# Designing a binder for TATA-box-binding protein C from Halobacteria

The target is TATA-box-binding protein C, from Halobacteria.

Target sequence: MEIVNIVATGVLNYDELDITELYDDLDDEISRLKPGRLDIQYGDETPLIMIYPAGTYTIPGATSREELQQVREKFINHLVEVTKGELSESSFSIKYMVFMHDLGEEIDLEALAIQLGFENVEYEPEQFAGLIYRTDNPSGVVLIFSSGKILFTGFEGKEEAETVKDQLMDQLL

Starting design: MKFSSFKDEDLNEPQYFFLEKTAKAIFEIIKARSKDASPEELKELKDVAFEVMSEILKLVLKQ

A model of the two together, with the target as the first chain:
Amino acid sequence: MEIVNIVATGVLNYDELDITELYDDLDDEISRLKPGRLDIQYGDETPLIMIYPAGTYTIPGATSREELQQVREKFINHLVEVTKGELSESSFSIKYMVFMHDLGEEIDLEALAIQLGFENVEYEPEQFAGLIYRTDNPSGVVLIFSSGKILFTGFEGKEEAETVKDQLMDQLL
Amino acid sequence: MKFSSFKDEDLNEPQYFFLEKTAKAIFEIIKARSKDASPEELKELKDVAFEVMSEILKLVLKQ
């Protein structure tokens, strides 16, 4: 099971962030101002940073905690420089993670949908060859593809995802 | 100005439908954990769920 996406959110220390003024001080090769949101991406293969007028920012797309820490540090140092030391960060946390397990063999999604129970799944093979499985205790969403790829989304960490994976593997065996 | 594209490939209509369903499902789970989230925070969580699911679909479709 590997991390394929980490979603983290931080809070910038200030009362009224003006994302338009901030954008004016940024390189337009790495930033894009949108209605109600300022986006920064330092390179094509790096995580996106989404900055909001409320003073929050969100970083989706890191595939390791090390990558997340590196891009966060680069971002905060960059903003501190651009604001000449006026901006700081008051909090930072991971909101959820996405994990992948590759079974290495094909999955019969129709049989699995019946076994998991139709009230817990969404499966429309005529439109898309993927199965959406909603879990409880722990709560999350599992995406299951006929290729054998299984995505564990919305879980708080690896322990929750591993628990659901073990339960699911019992169903597949 | 040039900004990196986050869509290297266009999704067809069924793929967008699947993306919307999954992003909504993830958002509802995260919303339930966020007891005192402001309307702005909820919008942010919804935005990011869409971005995450878009990246997941690219990963899966890449084989």
């Amino acid at each position: 099971m590997e991390i394929v996406n980490i979603v983290a959110t931080g809070v910038l220390n200030y009362d009224e962030l003006d994302i338009t003024e901030l954008y004016d001080d940024l390189d337009d090769e790495i930033s894009r101002l949108k209605p109600g949101r300022l986006d920064i991406q330092y390179g094509d293969e790096t995580p996106l940073i989404m900055i909001y007028p409320a003073g929050t920012y969100t970083i989706p797309g890191a595939t390791s905690r090390e990558e997340l820490q590196q891009v966060r540090e680069k971002f905060i140092n960059h903003l501190v420089e651009v604001t000449k030391g006026e901006l700081s960060e008051s909090s930072f946390s991971i909101k959820y993670m996405v994990f992948m397990h590759d079974l290495g063999e094909e999955i019969d999604l129709e049989a699995l949908a019946i076994q998991l129970g139709f009230e817990n799944v969404e499966y429309e093979p005529e439109q898309f060859a993927g199965l959406i499985y909603r879990t409880d205790n722990p709560s999350g969403v599992v995406l299951i593809f006929s290729s054998g790829k299984i995505l564990f989304t919305g879980f708080e960490g690896k322990e929750e995802a591993e628990t659901v994976k073990d339960q699911l593997m019992d169903q597949l065996l | 100005m040039k900004f990196s594209s986050f869509k290297d490939e266009d999704l067809n209509e069924p793929q967008y439908f699947f993306l919307e369903k999954t992003a909504k499902a993830i958002f509802e789970i995260i919303k339930a954990r966020s007891k005192d989230a402001s309307p702005e925070e909820l919008k942010e969580l919804k935005d990011v769920a869409f971005e995450v699911m878009s990246e997941i679909l690219k990963l899966v479709l890449k084989q």

Every structure, gain, loss and null result below is a computed estimate, not a laboratory measurement.

1. The starting design is the first working design. What happens to it with K21Y/A25H, two swaps on helix 1? Prediction: computed binding goes down a long way, and the working design stays as it is. The binder's K21 forms a salt bridge with the target's E122. Y21 keeps a hydrogen bond to E122 and also touches I132, while H25 gains contact with the target's R134. Tyrosine has no positive charge to offer E122, which may be part of the cost, though the two swaps can't be separated.

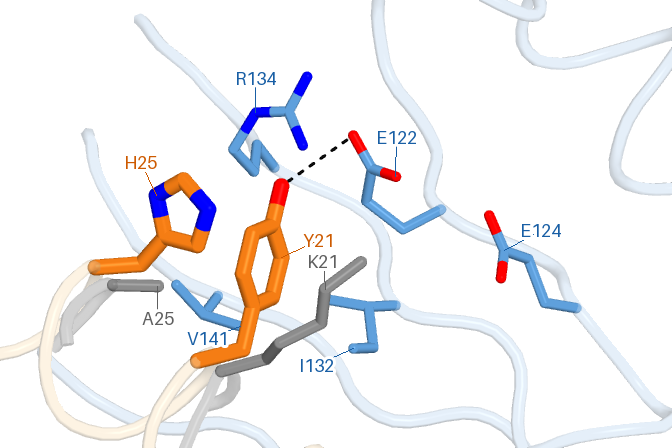
Close-up of K21Y/A25H, with the old side chains gray, the new ones orange and target residues including E122, I132 and R134 blue. The close-ups each come from a single predicted structure, whose polar contacts are dashed; the discussion ignores those that don't recur across predictions.

2. Now take I29V/I30V, neighbouring swaps on helix 1. Does trimming one carbon from each side chain help or hurt? Prediction: the candidate comes out ahead, and both valines are carried forward. Position 29 still rests against the target's S139 and G140, and position 30 against its Y96. Valine keeps the oily, branched character of isoleucine in a smaller size. Since the modelled contacts are the same before and after, they don't explain the gain.

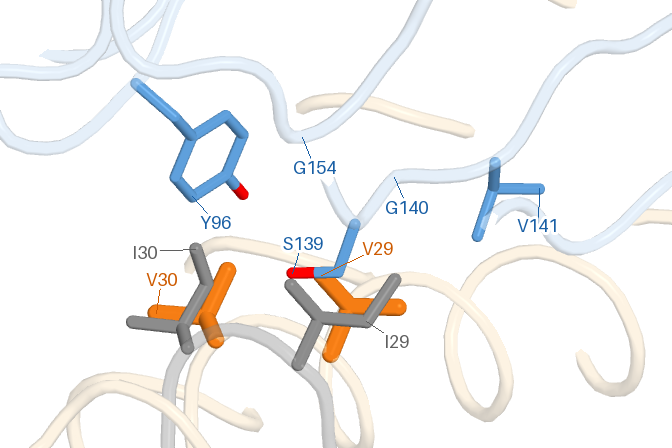
Close-up of I29V/I30V beside target residues Y96, S139 and G140.

3. How does the working design respond to F3I/K43H/V52F, one swap in the opening loop and two on helix 2? Prediction: computed binding goes down steeply, so all three are dropped. F3 had touched the target's I30, S31, R32 and Q41; I3 meets only P60. H43 finds no lasting partner, and F52 trades the target's Y96 for V98 while keeping N5. Phenylalanine is much larger than valine, so crowding at position 52 is a plausible factor, but the trio hides each swap's share.

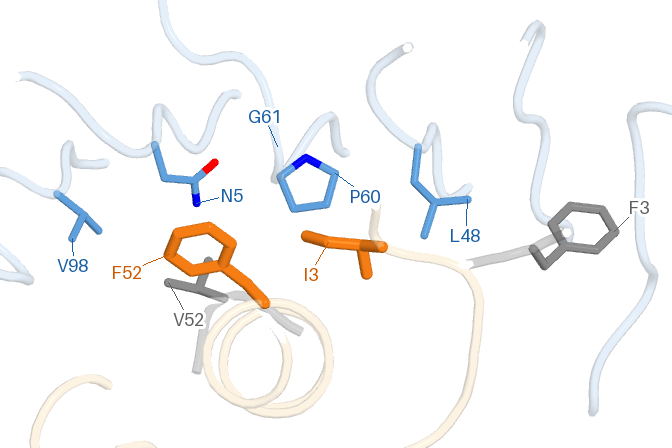
Close-up of F3I and V52F, the old binder laid onto the new pose, with target residues N5, L48, P60 and V98.

4. Consider F6K/R33I/E44D: a loop swap, one near the end of helix 1 and one on helix 2. Where does computed binding go? Prediction: down, and by a large margin; the working design is kept. The model gives no reliable placement for this candidate, so only the old contacts can be read. F6 touched the target's R32, D39 and L48, R33 hydrogen-bonded to the backbone of S139 and G154, and E44 hydrogen-bonded to T56. Isoleucine can't make R33's hydrogen bonds, a likely contributor among three changes.

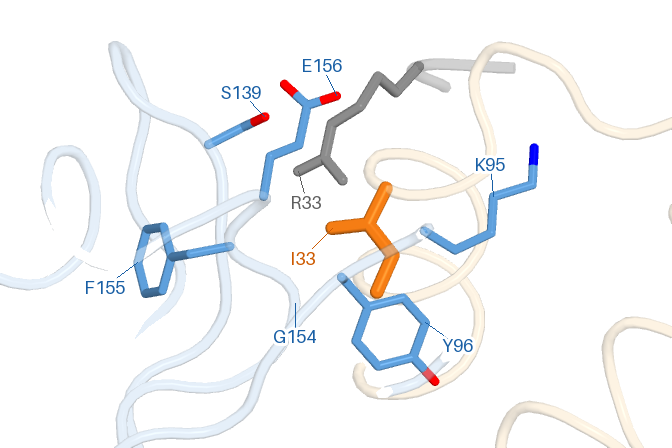
Close-up of R33I, the variant laid onto the earlier design's pose, with target residues S139, G154 and E156.

5. What do V29L/E51A/Q63E do, with one swap on each helix and one in the closing loop? Prediction: the candidate comes out behind, and the swaps are not kept. L29 holds the target's S139 and G140 and adds G154. A51 loses a salt bridge with the target's R37 and contacts with L48 and M50, while E63 nearly lets go of K149. The whole pose also shifts, and the binder's D47 loses its own link to R37. Alanine has no charge to pair with R37, which may explain part of the drop.

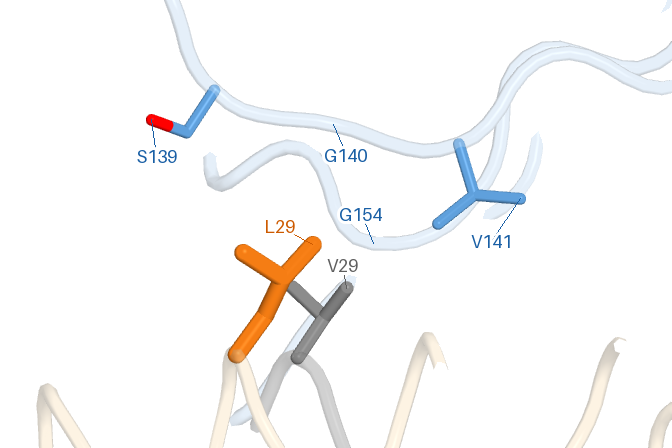
Close-up of V29L beside target residues S139, G140 and G154.

6. Can the working design take R33K/V48T, the first on helix 1 and the second on helix 2? Prediction: computed binding holds level, and the working design is unchanged. K33 still hydrogen-bonds to the backbone of the target's S139 and G154, though it leaves E156. T48 keeps only V7 of the four target residues V48 touched, losing M50, T58 and P60. Lysine shares arginine's positive charge and hydrogen-bonding ability, a likely reason position 33 tolerates it.

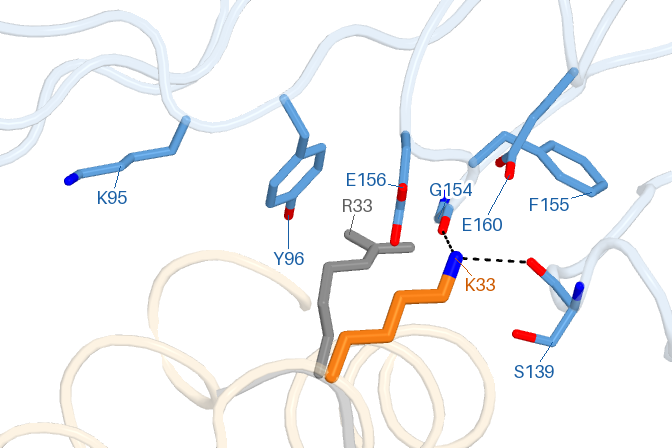
Close-up of R33K near target residues S139, G154 and E156.

7. Three tyrosines arrive together in F6Y/T22Y/V52Y, in the opening loop, on helix 1 and on helix 2. Is the added aromatic surface useful? Prediction: computed binding goes down heavily, and none of the three is adopted. No dependable pose emerges, so the new contacts are unknown. Before the swaps, F6 met the target's R32, D39 and L48, T22 met I132 and L143, and V52 met N5 and Y96. Tyrosine is far bulkier than threonine or valine, so poor fit is a reasonable suspicion, with no way to say where.

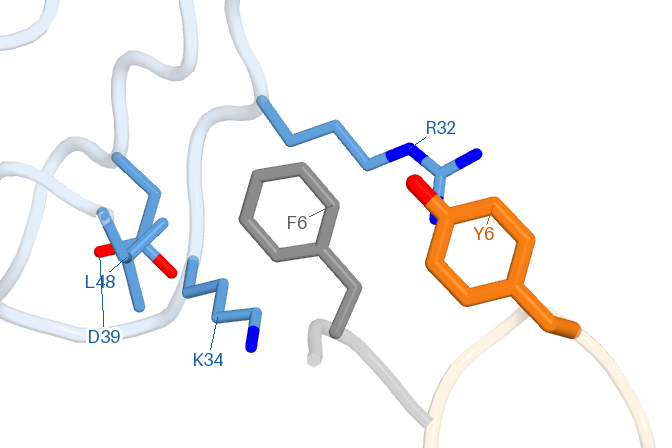
Close-up of F6Y, the variant laid onto the earlier design's pose, with target residues R32, D39 and L48.

8. Next comes S4W/V48T, pairing a large aromatic in the opening loop with a polar side chain on helix 2. Up, down or level? Prediction: level, so the working design carries on without them. W4 finds no lasting contact with the target, just as S4 had none. T48 keeps V7 and T58 but gives up M50 and P60. Threonine is close to valine in size, which may be why the swap costs so little here.

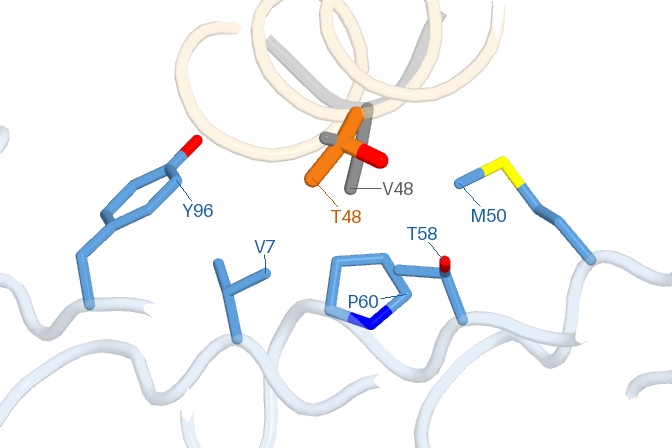
Close-up of V48T among target residues V7, M50, T58 and P60.

9. What follows from P14L/K21N, two swaps on helix 1? Prediction: the candidate falls behind, and the working design stays. L14 touches the target's Q127, as P14 did. At position 21 more changes: K21 had a salt bridge with the target's E122 and contact with I132, and N21 scarcely reaches either. Asparagine is shorter and uncharged, so the lost attraction to E122 may account for some of the decline.

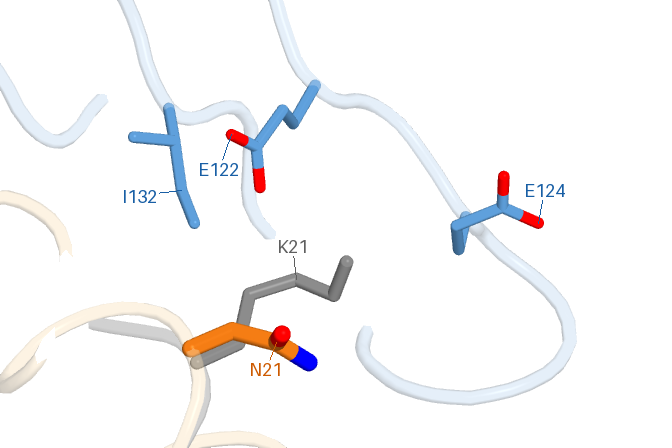
Close-up of K21N beside target residues E122 and I132.

10. How does K43Y/Q63H fare, a swap on helix 2 with one in the closing loop? Prediction: no real difference in computed binding, and neither swap is carried forward. Y43 settles against the target's Y52, where K43 had only a marginal contact, and H63 keeps Q63's contact with K149. Elsewhere, the binder's R33 loses its hydrogen bond to the backbone of S139. The aromatic contact may be offset by that loss.

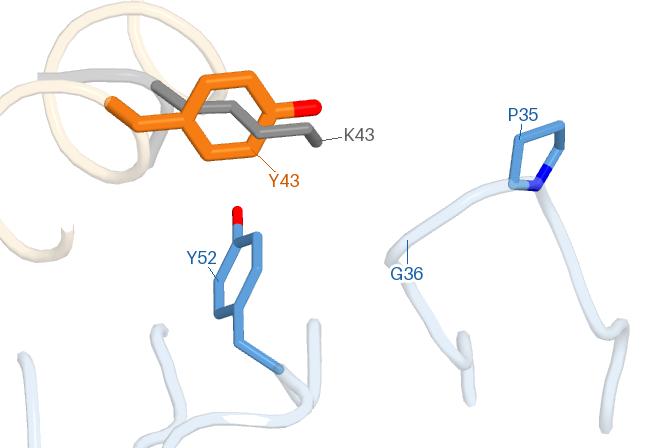
Close-up of K43Y beside target residues G36 and Y52.

11. Suppose helix 1 takes V30G while helix 2 takes D47T. Does the working design hold up? Prediction: no, it comes out far behind, and both swaps are dropped. G30 hardly meets the target's Y96, which V30 had pressed against. T47 loses D47's salt bridge with the target's R37 and its hydrogen bond to Y52. Glycine has no side chain and threonine no charge, so each swap plausibly costs something, in proportions this pair can't reveal.

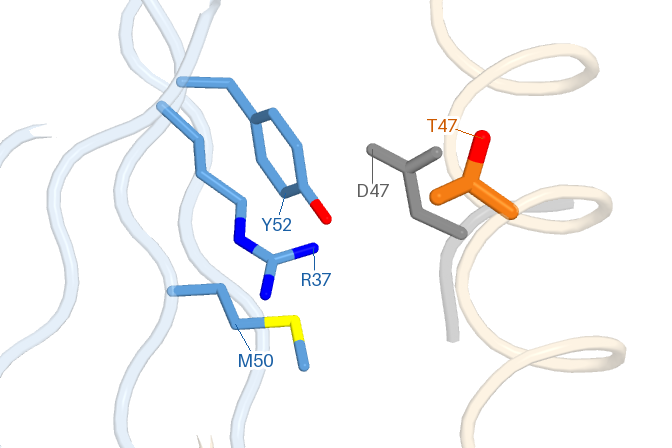
Close-up of D47T beside target residues R37, M50 and Y52.

12. S4W returns, now with two helix 1 swaps, as S4W/P14G/T22A. What does this combination do? Prediction: computed binding goes up, and all three swaps join the working design. W4 now reaches the target's Q41 and L48. G14 nearly loses Q127, and A22 keeps T22's contacts with I132 and L143. The salt bridge from the binder's K21 to E122 disappears. Alanine lacks threonine's polar group, which may suit those two oily target residues, but the gain belongs to the trio as far as anyone can tell.

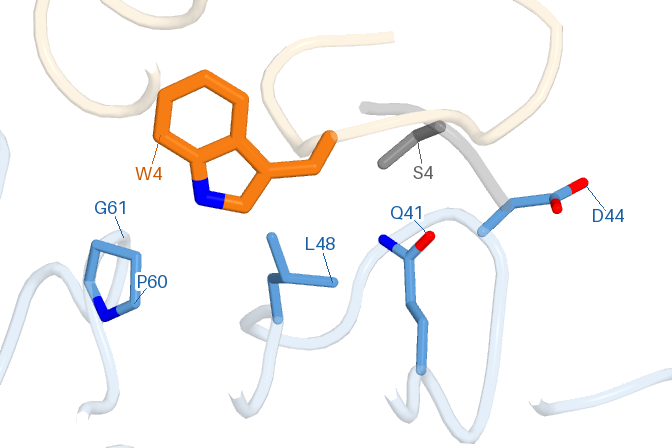
Close-up of S4W near target residues Q41, D44 and L48.

13. Could a polar side chain serve at position 29? V29N/V60F tests one on helix 1, with a larger aromatic on helix 2. Prediction: the candidate comes out behind, and the working design is retained. N29 gains hydrogen bonds to the target's S139 and to the backbone of G140 and G154. F60 leaves F145 for L151, and the binder's D47 loses its salt bridge with R37. The extra hydrogen bonds evidently don't make up the difference; that lost charge pairing may be one reason.

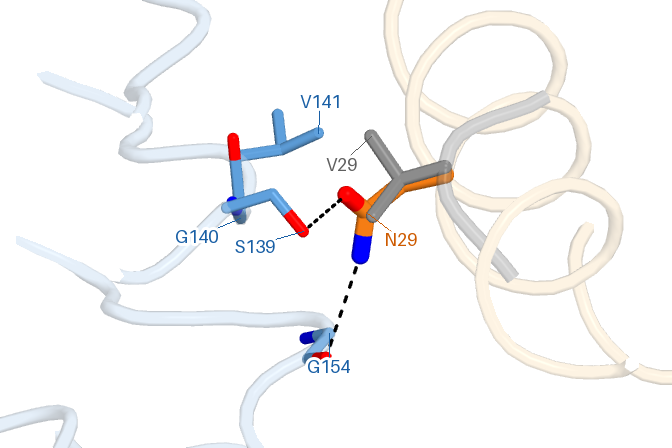
Close-up of V29N beside target residues S139, G140 and G154.

14. E28D/R33K keeps the charge at both helix 1 positions. Does computed binding move? Prediction: hardly at all, and the working design stays. D28 forms a salt bridge with the target's R134, where E28 had no lasting contact. K33 keeps its hydrogen bonds to the backbone of S139 and G154 but leaves E156. One new charge pair may simply be too small a gain to register.

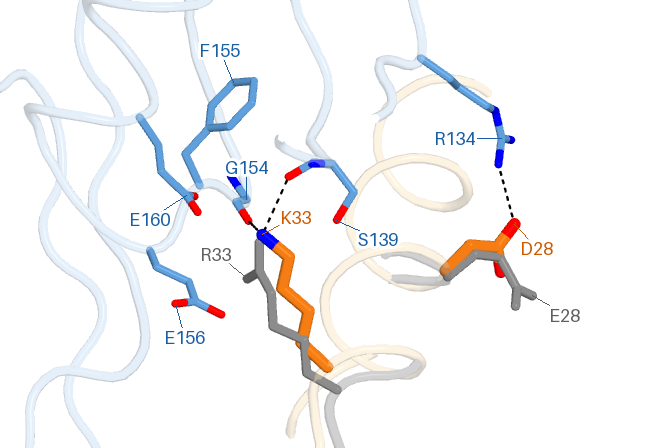
Close-up of E28D/R33K near target residues R134, S139, G154 and E156.

15. E28D comes back with S34N, in the loop after helix 1. Is this partner any different? Prediction: computed binding is again flat, and nothing is carried forward. D28 pairs with the target's R134 once more. N34 loses S34's slight contact with K95, and the binder's W4 lets go of L48. The new salt bridge may be balanced by these small losses.

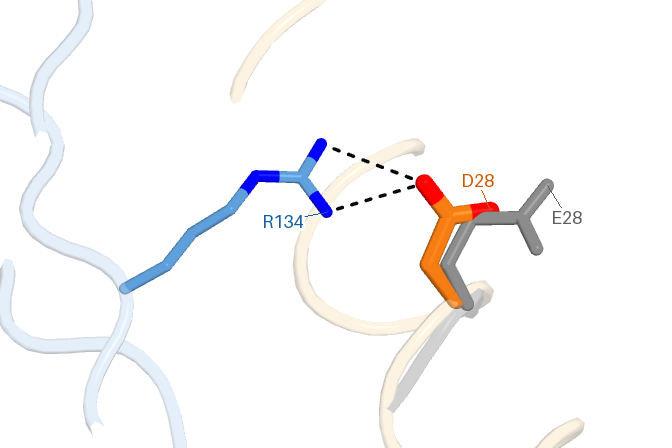
Close-up of E28D beside target residue R134.

16. What if R33K is joined by S34N instead? Prediction: the candidate finishes even with the working design, which is kept. K33 retains the hydrogen bonds to the target's S139 and G154 backbone and adds a salt bridge with E160, while N34 brushes K95 much as S34 did. Both versions of position 33 carry a positive charge, which probably explains the small effect.

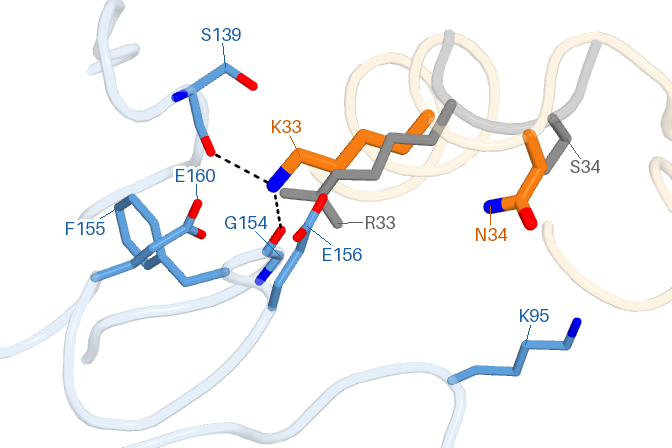
Close-up of R33K/S34N near target residues K95, S139, G154 and E160.

17. R33K/A49I adds a bigger oily side chain on helix 2. Does it pay? Prediction: computed binding stays about where it was, and the swaps are left out. I49 presses on the target's Y96, which A49 barely met, and K33 still hydrogen-bonds at S139 and G154. Against that, the binder's D47 loses its salt bridge with R37 and its hydrogen bond to Y52. Gained oily contact and lost polar contact may cancel out.

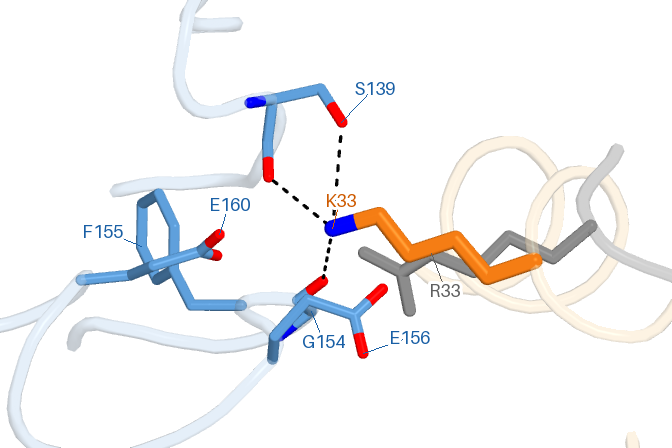
Close-up of R33K near target residues S139, G154 and E156.

18. Last on the bench is F17L/Q63L, on helix 1 and in the closing loop. Which way does it go? Prediction: neither way to speak of, and the working design stands. F17 touches the target's E124 and Q127; L17 only grazes Q127. L63 gives up Q63's contact with K149. Both positions lose contact without a visible penalty, so these contacts may contribute little.

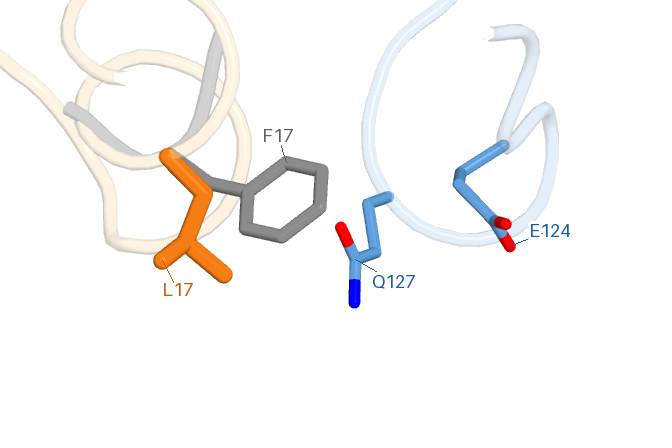
Close-up of F17L beside target residues E124 and Q127.

The overall best is therefore the starting design plus I29V/I30V and S4W/P14G/T22A. It comes out far ahead of the starting design in the prediction, with a confidently modelled interface.

Final design: MKFWSFKDEDLNEGQYFFLEKAAKAIFEVVKARSKDASPEELKELKDVAFEVMSEILKLVLKQ

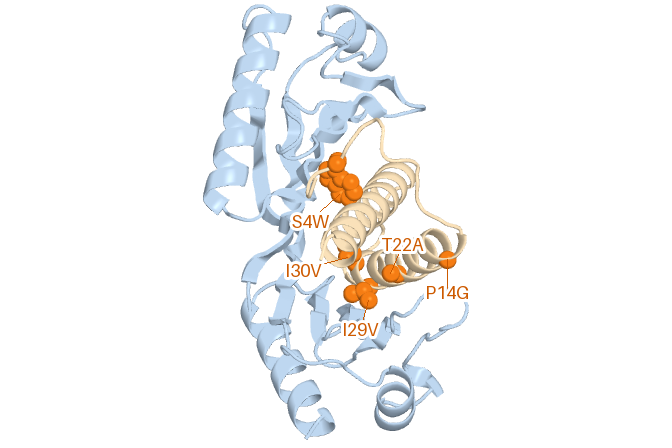
The whole final complex, target pale blue and binder pale orange, with side chains that differ from the start as orange spheres.

## What this target wants from a binder

The predictions favor a compact, oily face on helix 1. Valine at 29 and 30 sits against the target's S139, G140 and Y96; leucine or asparagine at 29 and glycine at 30 all appear in losing combinations. Position 22, facing I132 and L143, favors something small: alanine is in a winning set, tyrosine in a losing one.

Position 33 wants a positive charge that can hydrogen-bond to the backbone of S139 and G154. Lysine matches arginine there repeatedly, while isoleucine belongs to a set that fails badly.

On helix 2, acids at 47 and 51 face the target's R37, and E44 reaches T56. Replacing any of them coincides with a loss, though always alongside other swaps, and D47's contacts also vanish once without a penalty. V52 is best left modest in size, since both aromatic replacements fall in poor combinations. Position 48 accepts valine or threonine.

Some lessons stay open. Losing K21's charge accompanies two declines, yet its salt bridge is also absent from the best model. Tryptophan at 4 helps only in company. Positions 17, 28, 34, 43, 49 and 63 tolerate at least one replacement with little change. The safest reading is to avoid bulk at 22 and 52, avoid an uncharged side chain at 33, and protect the acids facing R37.